User: The target is bacterial ferritin: MADKEQLIAKLQEIVTAVFQQADGHALQSRIFASQGLTKLEEKYAEHAEEEREYATKCIDRILDLGGEVNNEAKTATPTYTDALEWVKYDLQVSRDGLAWLKDIVELAKDDYTTYDLLKDYYKDEEEDMYWGEQQLELIEKIGVTNWYMLQI
The starting antibody Fv, numbered sequentially along its heavy (H:) and light (L:) chains, is: VH: QVQLQQSGPRLVRPSQTLSLTCAISGDSVSSRTLIWSWIRQSPSRGLEWLGRTLYFVRWHNDYAVSVKSRITVNPDTSRNQFTLQLNSVTPEDTALYYCARGDLLLSLFAFDYWGQGTLVTVSS VL: QSALTQPASVSGSPGQSITISCTGTSSDIGYFDFVSWYQQHPDKAPKVLLYDVSKRPSGVSSRFSGSKSGNTASLTISGLQAEDQADYHCSSFSEDENIVFGGGTKLTVL

The two are predicted to dock like this:
Amino acid sequence: MADKEQLIAKLQEIVTAVFQQADGHALQSRIFASQGLTKLEEKYAEHAEEEREYATKCIDRILDLGGEVNNEAKTATPTYTDALEWVKYDLQVSRDGLAWLKDIVELAKDDYTTYDLLKDYYKDEEEDMYWGEQQLELIEKIGVTNWYMLQI
Amino acid sequence: QVQLQQSGPRLVRPSQTLSLTCAISGDSVSSRTLIWSWIRQSPSRGLEWLGRTLYFVRWHNDYAVSVKSRITVNPDTSRNQFTLQLNSVTPEDTALYYCARGDLLLSLFAFDYWGQGTLVTVSS
Amino acid sequence: QSALTQPASVSGSPGQSITISCTGTSSDIGYFDFVSWYQQHPDKAPKVLLYDVSKRPSGVSSRFSGSKSGNTASLTISGLQAEDQADYHCSSFSEDENIVFGGGTKLTVL
């Protein structure tokens, strides 16, 4: 069980991490646009916007709890010209993110409003992980060249 | 109008290399959405996809398992054509050979334009 | 032998409908909806009639329709005409072999 101060700190961690990922996904979407990989462009442009929406909900929750919101320093995220290597990277980010987020969801379980918000985010991140796994399985079945063609 | 014009020898001796050329007009061999394939047809085996070349960021080649050790498909951007080389041929390679275009904006695995066909006989 | 099985021949009278089947394994046809159909007249290259199971390219008559259920795809030709007399080939993406074809079906219009 967390007090408000601990919960606000964890929500701030999420805000910082999610904005960092949103910018990374938005940049990668433009790289895919330049390559004509339209389906990947649209996927990651939409993903970046969904991440900003979750960050906004976390910000609003910090303020509702009486906390301060900070624009914290972020870590550089890589970009990839090879779409297969990007999917492998982003899948690992989702796996690491789920492990990290799980602990925060457990911390929030007695604050129903925060718990509900973070469960929705956890579910969305899990769906992203499944999508990445499905792409790698598809590549195994049809080959990377055919998979690239499906993304145009 | 898109046209695929085939050329090459019609008689090849066993153990030699079969070489065919497909000249493209109305498209570019390096178009990012087009796929260039070789397909052959024989009475005993029907239609058989052999391999392809396509340009997307870089050149990609895929070959049928049955010929993978003997086949090369090469693009030639300066002449706007692509070639088939099939090494170490046997009489079982006697067939009518087609080049064909795929357009992935239409379908990933369909062939919408075909060359006129070249009957290649492998015989001693 | 061909990875996809088609009947060797079918026949019909003008105005009738006929159906040509194309059957393979799950890995050769069943898992994906990447089936194409080609019409081939004597001494001519194949011409695509349908792609992705049921889609028609511009310029192909709506008398040609396609479907797929499980491991079997079907080409149906309605309102049979004399010029429909030709060989018909199916093709599909195969998980292990990339693109595979059927053995072909000779359609005779009586």

Advisor: All structures and binding changes here are computed predictions, unconfirmed by measurement.

User: Claim: the L:Asn98Ile variant binds better than the starting design. Agree or disagree?

Advisor: Disagree; it is predicted to bind worse. L:Asn98 in CDR-L3 only grazes target Asn146. The isoleucine cannot be placed reliably, so the contacts leave the loss unexplained. The start remains the running best.

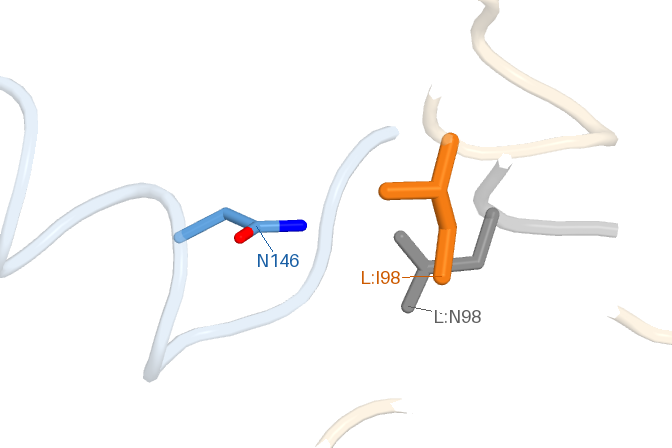
L:Asn98Ile beside target Asn146, with the old side chain gray, the new one orange and the target blue. Each close-up shows one of several predicted models, with close polar atoms joined by dashes; a bond that most other predictions lack is treated as absent in the text.

User: Relative to the running best, is L:Tyr31Glu + L:Phe34Trp tighter or looser?

Advisor: Tighter, by prediction, and both mutations carry forward. Neither original CDR-L1 residue touches the target steadily. Now L:Glu31 forms a salt bridge with target Lys141, while L:Glu95 loses its own, and the larger ring of L:Trp34 reaches hydrophobic target residues Ile142 and Leu150. Either mutation could account for the gain.

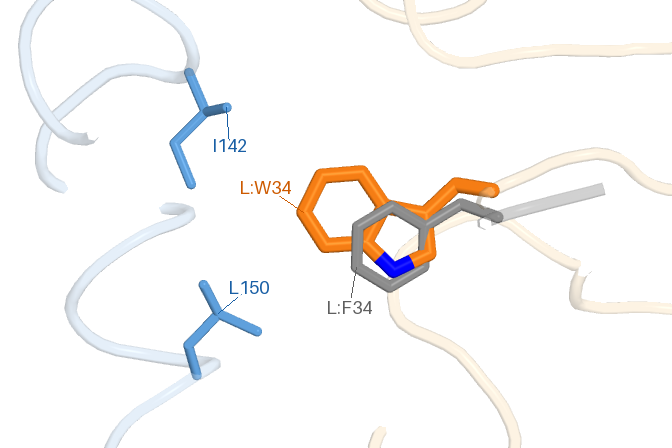
L:Phe34Trp with target Ile142 and Leu150.

User: What happens to affinity when H:Val57Tyr is introduced?

Advisor: Predicted affinity holds about steady, so valine stays. Both side chains at this CDR-H2 position rest against target Gln35, and the ring finds no additional steady partner.

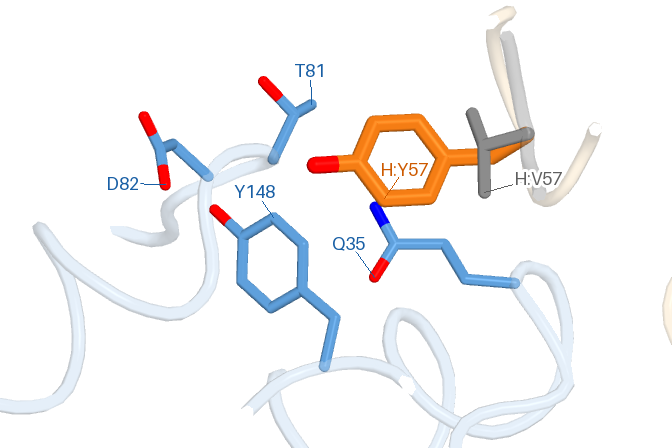
H:Val57Tyr with target Gln35, Thr81, Asp82 and Tyr148.

User: Does H:Leu108Ile + L:Trp34Gln make this a weaker binder?

Advisor: Yes, far weaker in the prediction, and the pair is dropped. H:Leu108 in CDR-H3 lies against target Met149 and Leu150, and L:Trp34 against target Ile142 and Leu150. Neither replacement can be positioned with confidence. Disrupted hydrophobic packing is plausible, but the two effects cannot be separated.

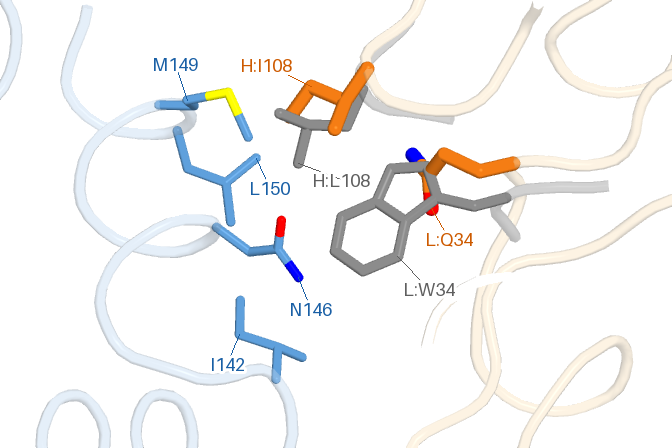
H:Leu108Ile + L:Trp34Gln with target Ile142, Asn146, Met149 and Leu150.

User: Does H:Leu104Val reduce binding?

Advisor: No, it increases predicted binding and joins the running best. This CDR-H3 residue touches target Met149 before and after, while H:His60 gains a hydrogen bond to target Thr145. The shorter side chain may let the loops settle more comfortably against the helix.

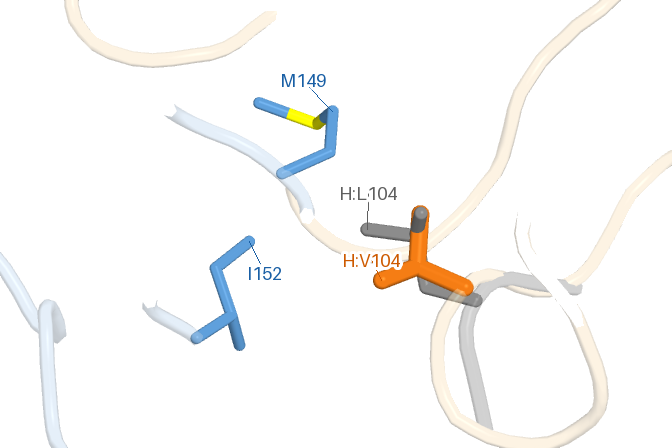
H:Leu104Val with target Met149 and Ile152.

User: Does H:Phe56Ile leave binding intact?

Advisor: Yes, and it improves modelled binding, so it is kept. In CDR-H2, isoleucine retains the ring's contacts with target Tyr148, Met149 and Ile152 but gives up Leu37. Neighbouring H:Val57 gains contacts with target Gln35, Leu37 and Tyr148, while H:Leu108 leaves target Asn146. Trimming the ring may give its neighbour room to pack.

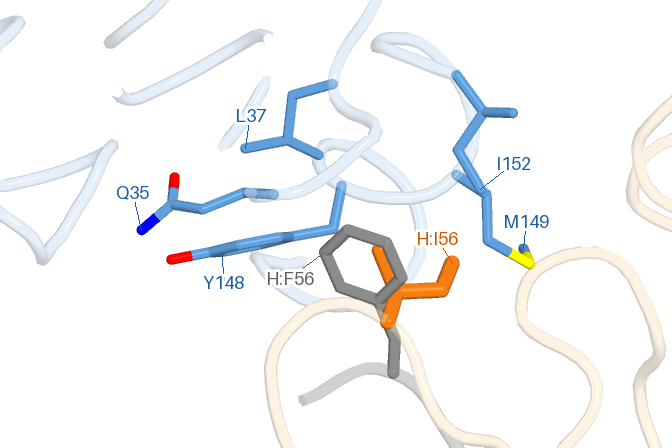
H:Phe56Ile with target Gln35, Leu37, Tyr148, Met149 and Ile152.

User: Claim: H:Leu54Ile binds better than the running best. Agree or disagree?

Advisor: Disagree; predicted binding is about equal, and leucine stays. This CDR-H2 position keeps target Met149 but loses Thr145. H:His60 also loses its hydrogen bond, and H:Val57 its contact with target Tyr148. New packing between H:Arg52 and target Met149 may compensate.

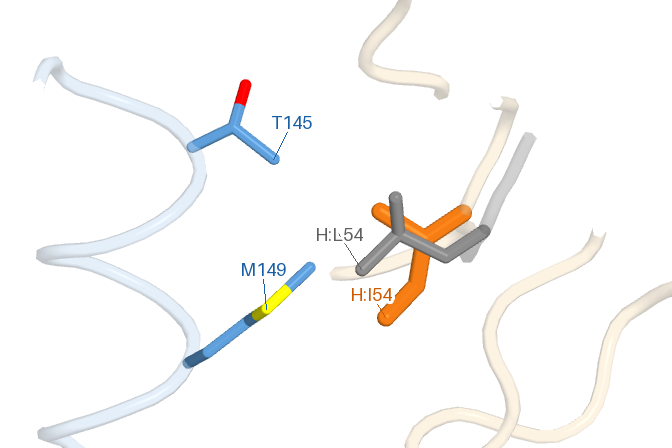
H:Leu54Ile with target Thr145 and Met149.

User: Is H:Val57Phe + L:Trp34Leu tighter or looser than the running best?

Advisor: Far looser, as computed, so neither is kept. H:Phe57 touches target Gln35, Leu37 and Tyr148, just as valine does. L:Leu34 lacks the tryptophan's hold on target Ile142, and both H:His60 and framework residue H:Asp62 lose hydrogen bonds to target Thr145. Removing the tryptophan again coincides with a large loss, which suggests it matters, though neither round isolates it.

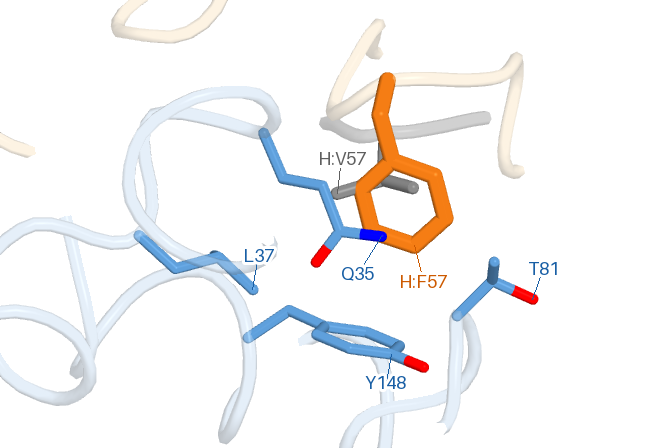
H:Val57Phe with target Gln35, Leu37, Thr81 and Tyr148.

User: What happens to affinity with H:Leu108Tyr?

Advisor: Affinity is expected to hold roughly steady, and leucine stays. Tyrosine covers the same target residues, Met149 and Leu150, so this CDR-H3 position seems to accommodate a ring without profiting from it.

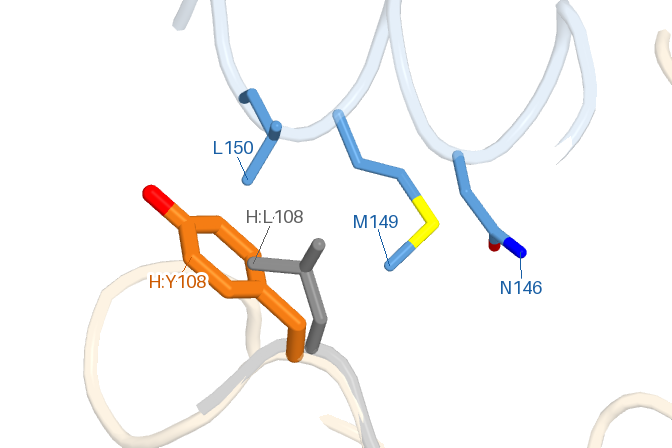
H:Leu108Tyr with target Asn146, Met149 and Leu150.

User: Would H:Val104Thr + H:Phe109Glu make the binder weaker?

Advisor: Not weaker, just about equivalent in the prediction, and the running best stands. Threonine, shaped much like valine, still meets target Met149. Also in CDR-H3, glutamate gives up the phenylalanine's contact with target Asn146, and elsewhere H:His60 loses its hydrogen bond. Possibly offsetting this, H:Leu108 picks up target Asn146 and L:Phe32 reaches target Leu138.

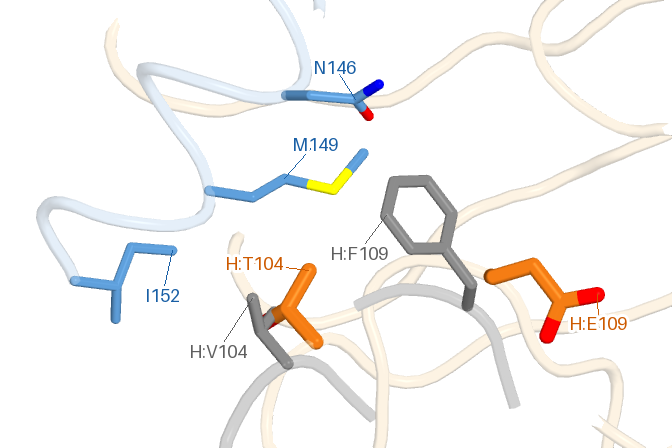
H:Val104Thr + H:Phe109Glu with target Asn146, Met149 and Ile152.

User: Does H:Val104Leu + L:Phe93Tyr reduce binding?

Advisor: Yes, it reduces predicted binding, and the pair is set aside. H:Leu104 still touches target Met149. In CDR-L3, L:Tyr93 keeps the ring's packing against target Ile142 and adds hydrogen bonds to the backbone of target Lys141 and Ile142. Undoing the earlier favorable valine mutation may explain the loss; the tyrosine's own effect is unknown.

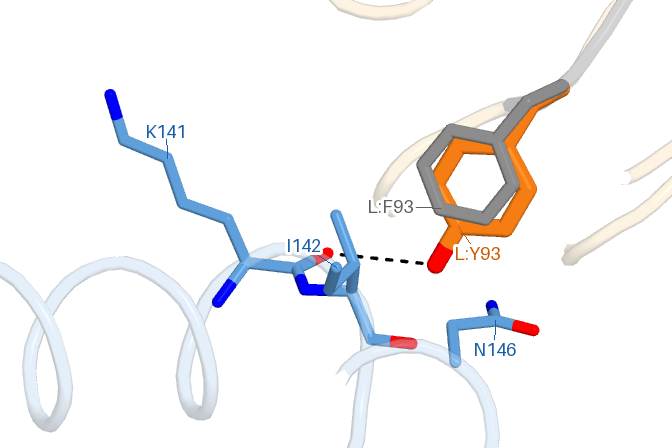
L:Phe93Tyr with target Lys141, Ile142 and Asn146.

User: Does L:Glu95Asp leave binding intact?

Advisor: Yes, modelled binding is essentially untouched, and glutamate stays. This CDR-L3 side chain leans on target Lys141, which the shorter aspartate only brushes. The contact may matter little now that L:Glu31 supplies the salt bridge.

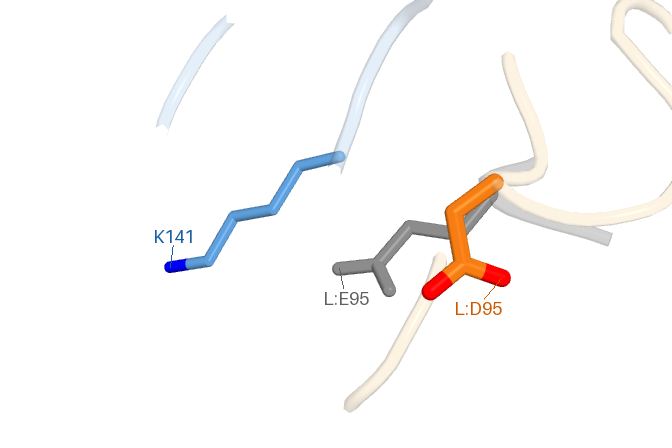
L:Glu95Asp with target Lys141.

User: Claim: H:Arg58Thr is a better binder than the running best. Agree or disagree?

Advisor: Disagree; it is computed to be about equal and is not kept. The CDR-H2 arginine only skims target Val144 and Tyr148, and threonine makes no lasting contact, as fits a peripheral position. H:Val57 loses target Tyr148 and H:Asp62 its hydrogen bond to target Thr145, without evident cost.

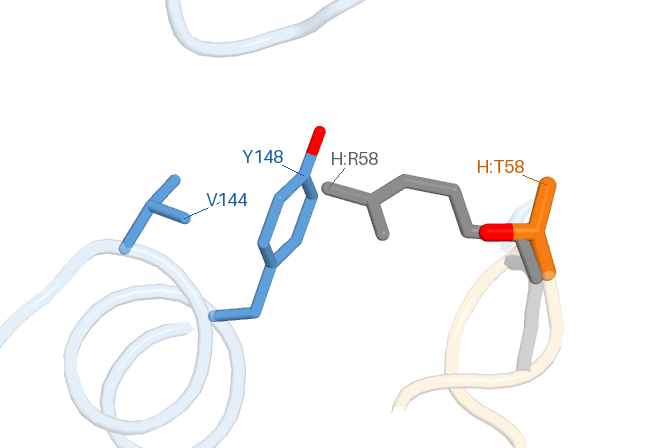
H:Arg58Thr with target Val144 and Tyr148.

User: Is the H:Ile35Tyr variant tighter or looser?

Advisor: Neither; predicted affinity roughly matches the running best, which keeps isoleucine. Both residues at this CDR-H1 position touch target Met149. H:Leu108 gains a contact with target Asn146, to no apparent benefit.

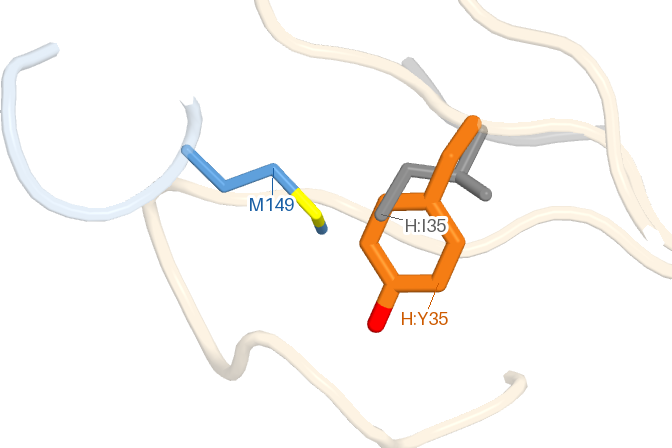
H:Ile35Tyr with target Met149.

User: What happens to affinity when H:Phe109Tyr is introduced?

Advisor: Predicted affinity falls, so phenylalanine stays. The CDR-H3 ring still sits against target Asn146 and now hydrogen bonds to it as well, so the contacts do not explain the loss. Perhaps taking the hydroxyl out of water costs more than the bond repays.

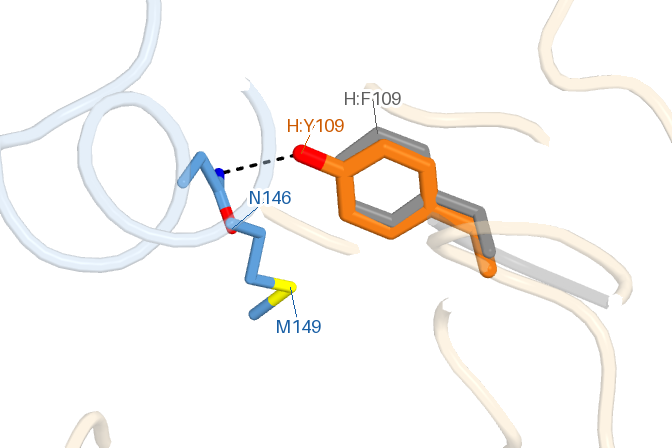
H:Phe109Tyr with target Asn146 and Met149.

User: Does H:Val57Asn + L:Glu95Trp weaken the binder?

Advisor: Yes, it is predicted to be weaker, and neither mutation is kept. H:Asn57 retains target Gln35 but loses Leu37 and Tyr148, although H:Ile56 picks up target Leu37 and H:Arg32 packs against target Gln35. L:Trp95 touches target Lys141 as glutamate does, but without the complementary charge. Poorer hydrophobic packing, the missing charge or both could be responsible.

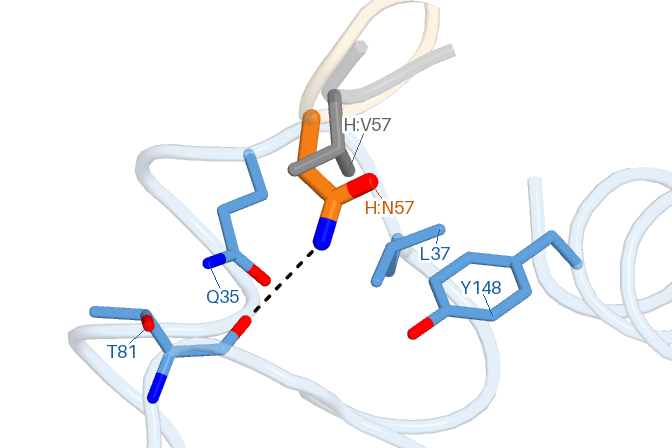
H:Val57Asn with target Gln35, Leu37, Thr81 and Tyr148.

User: Which design is best overall?

Advisor: The one carrying H:Phe56Ile + H:Leu104Val + L:Tyr31Glu + L:Phe34Trp. It is predicted to bind far better than the start, and its interface is modelled with confidence.
Its sequence is: VH: QVQLQQSGPRLVRPSQTLSLTCAISGDSVSSRTLIWSWIRQSPSRGLEWLGRTLYIVRWHNDYAVSVKSRITVNPDTSRNQFTLQLNSVTPEDTALYYCARGDVLLSLFAFDYWGQGTLVTVSS VL: QSALTQPASVSGSPGQSITISCTGTSSDIGEFDWVSWYQQHPDKAPKVLLYDVSKRPSGVSSRFSGSKSGNTASLTISGLQAEDQADYHCSSFSEDENIVFGGGTKLTVL

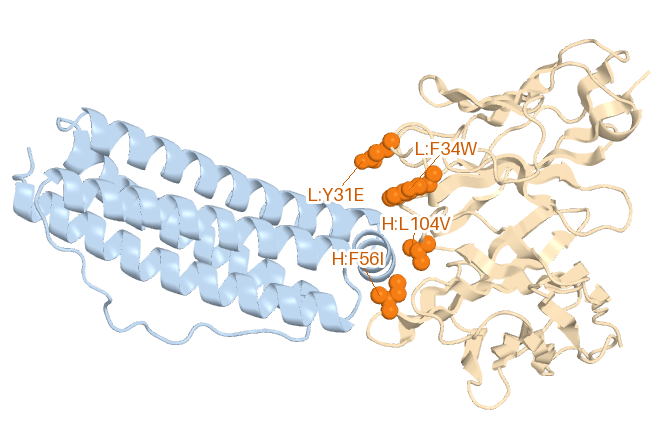
The whole final complex, with the target pale blue, the binder pale orange and side chains that differ from the start as orange spheres.

User: What does this target want from a binder?

Advisor: The predictions favor hydrophobic cover over target Ile142, Tyr148, Met149, Leu150 and Ile152. Around Met149, they prefer compact, branched H:Ile56 and H:Val104 to the larger originals, supported by H:Ile35, H:Leu54 and H:Leu108, which tolerate some variation. H:Val57 extends the cover to target Leu37. Target Ile142 is met by the aromatic rings of L:Phe32, L:Trp34 and L:Phe93, and target Lys141 by acidic L:Glu31. H:Arg52 hydrogen bonds to target Asn146, and H:His60 and H:Asp62 to target Thr145.

The predictions disfavor L:Asn98Ile and H:Phe109Tyr, the latter despite its extra hydrogen bond. On the evidence of paired mutations only, they also argue against combining a polar residue at H:57 with loss of the acid at L:95, and most strongly against replacing L:Trp34 with a smaller side chain.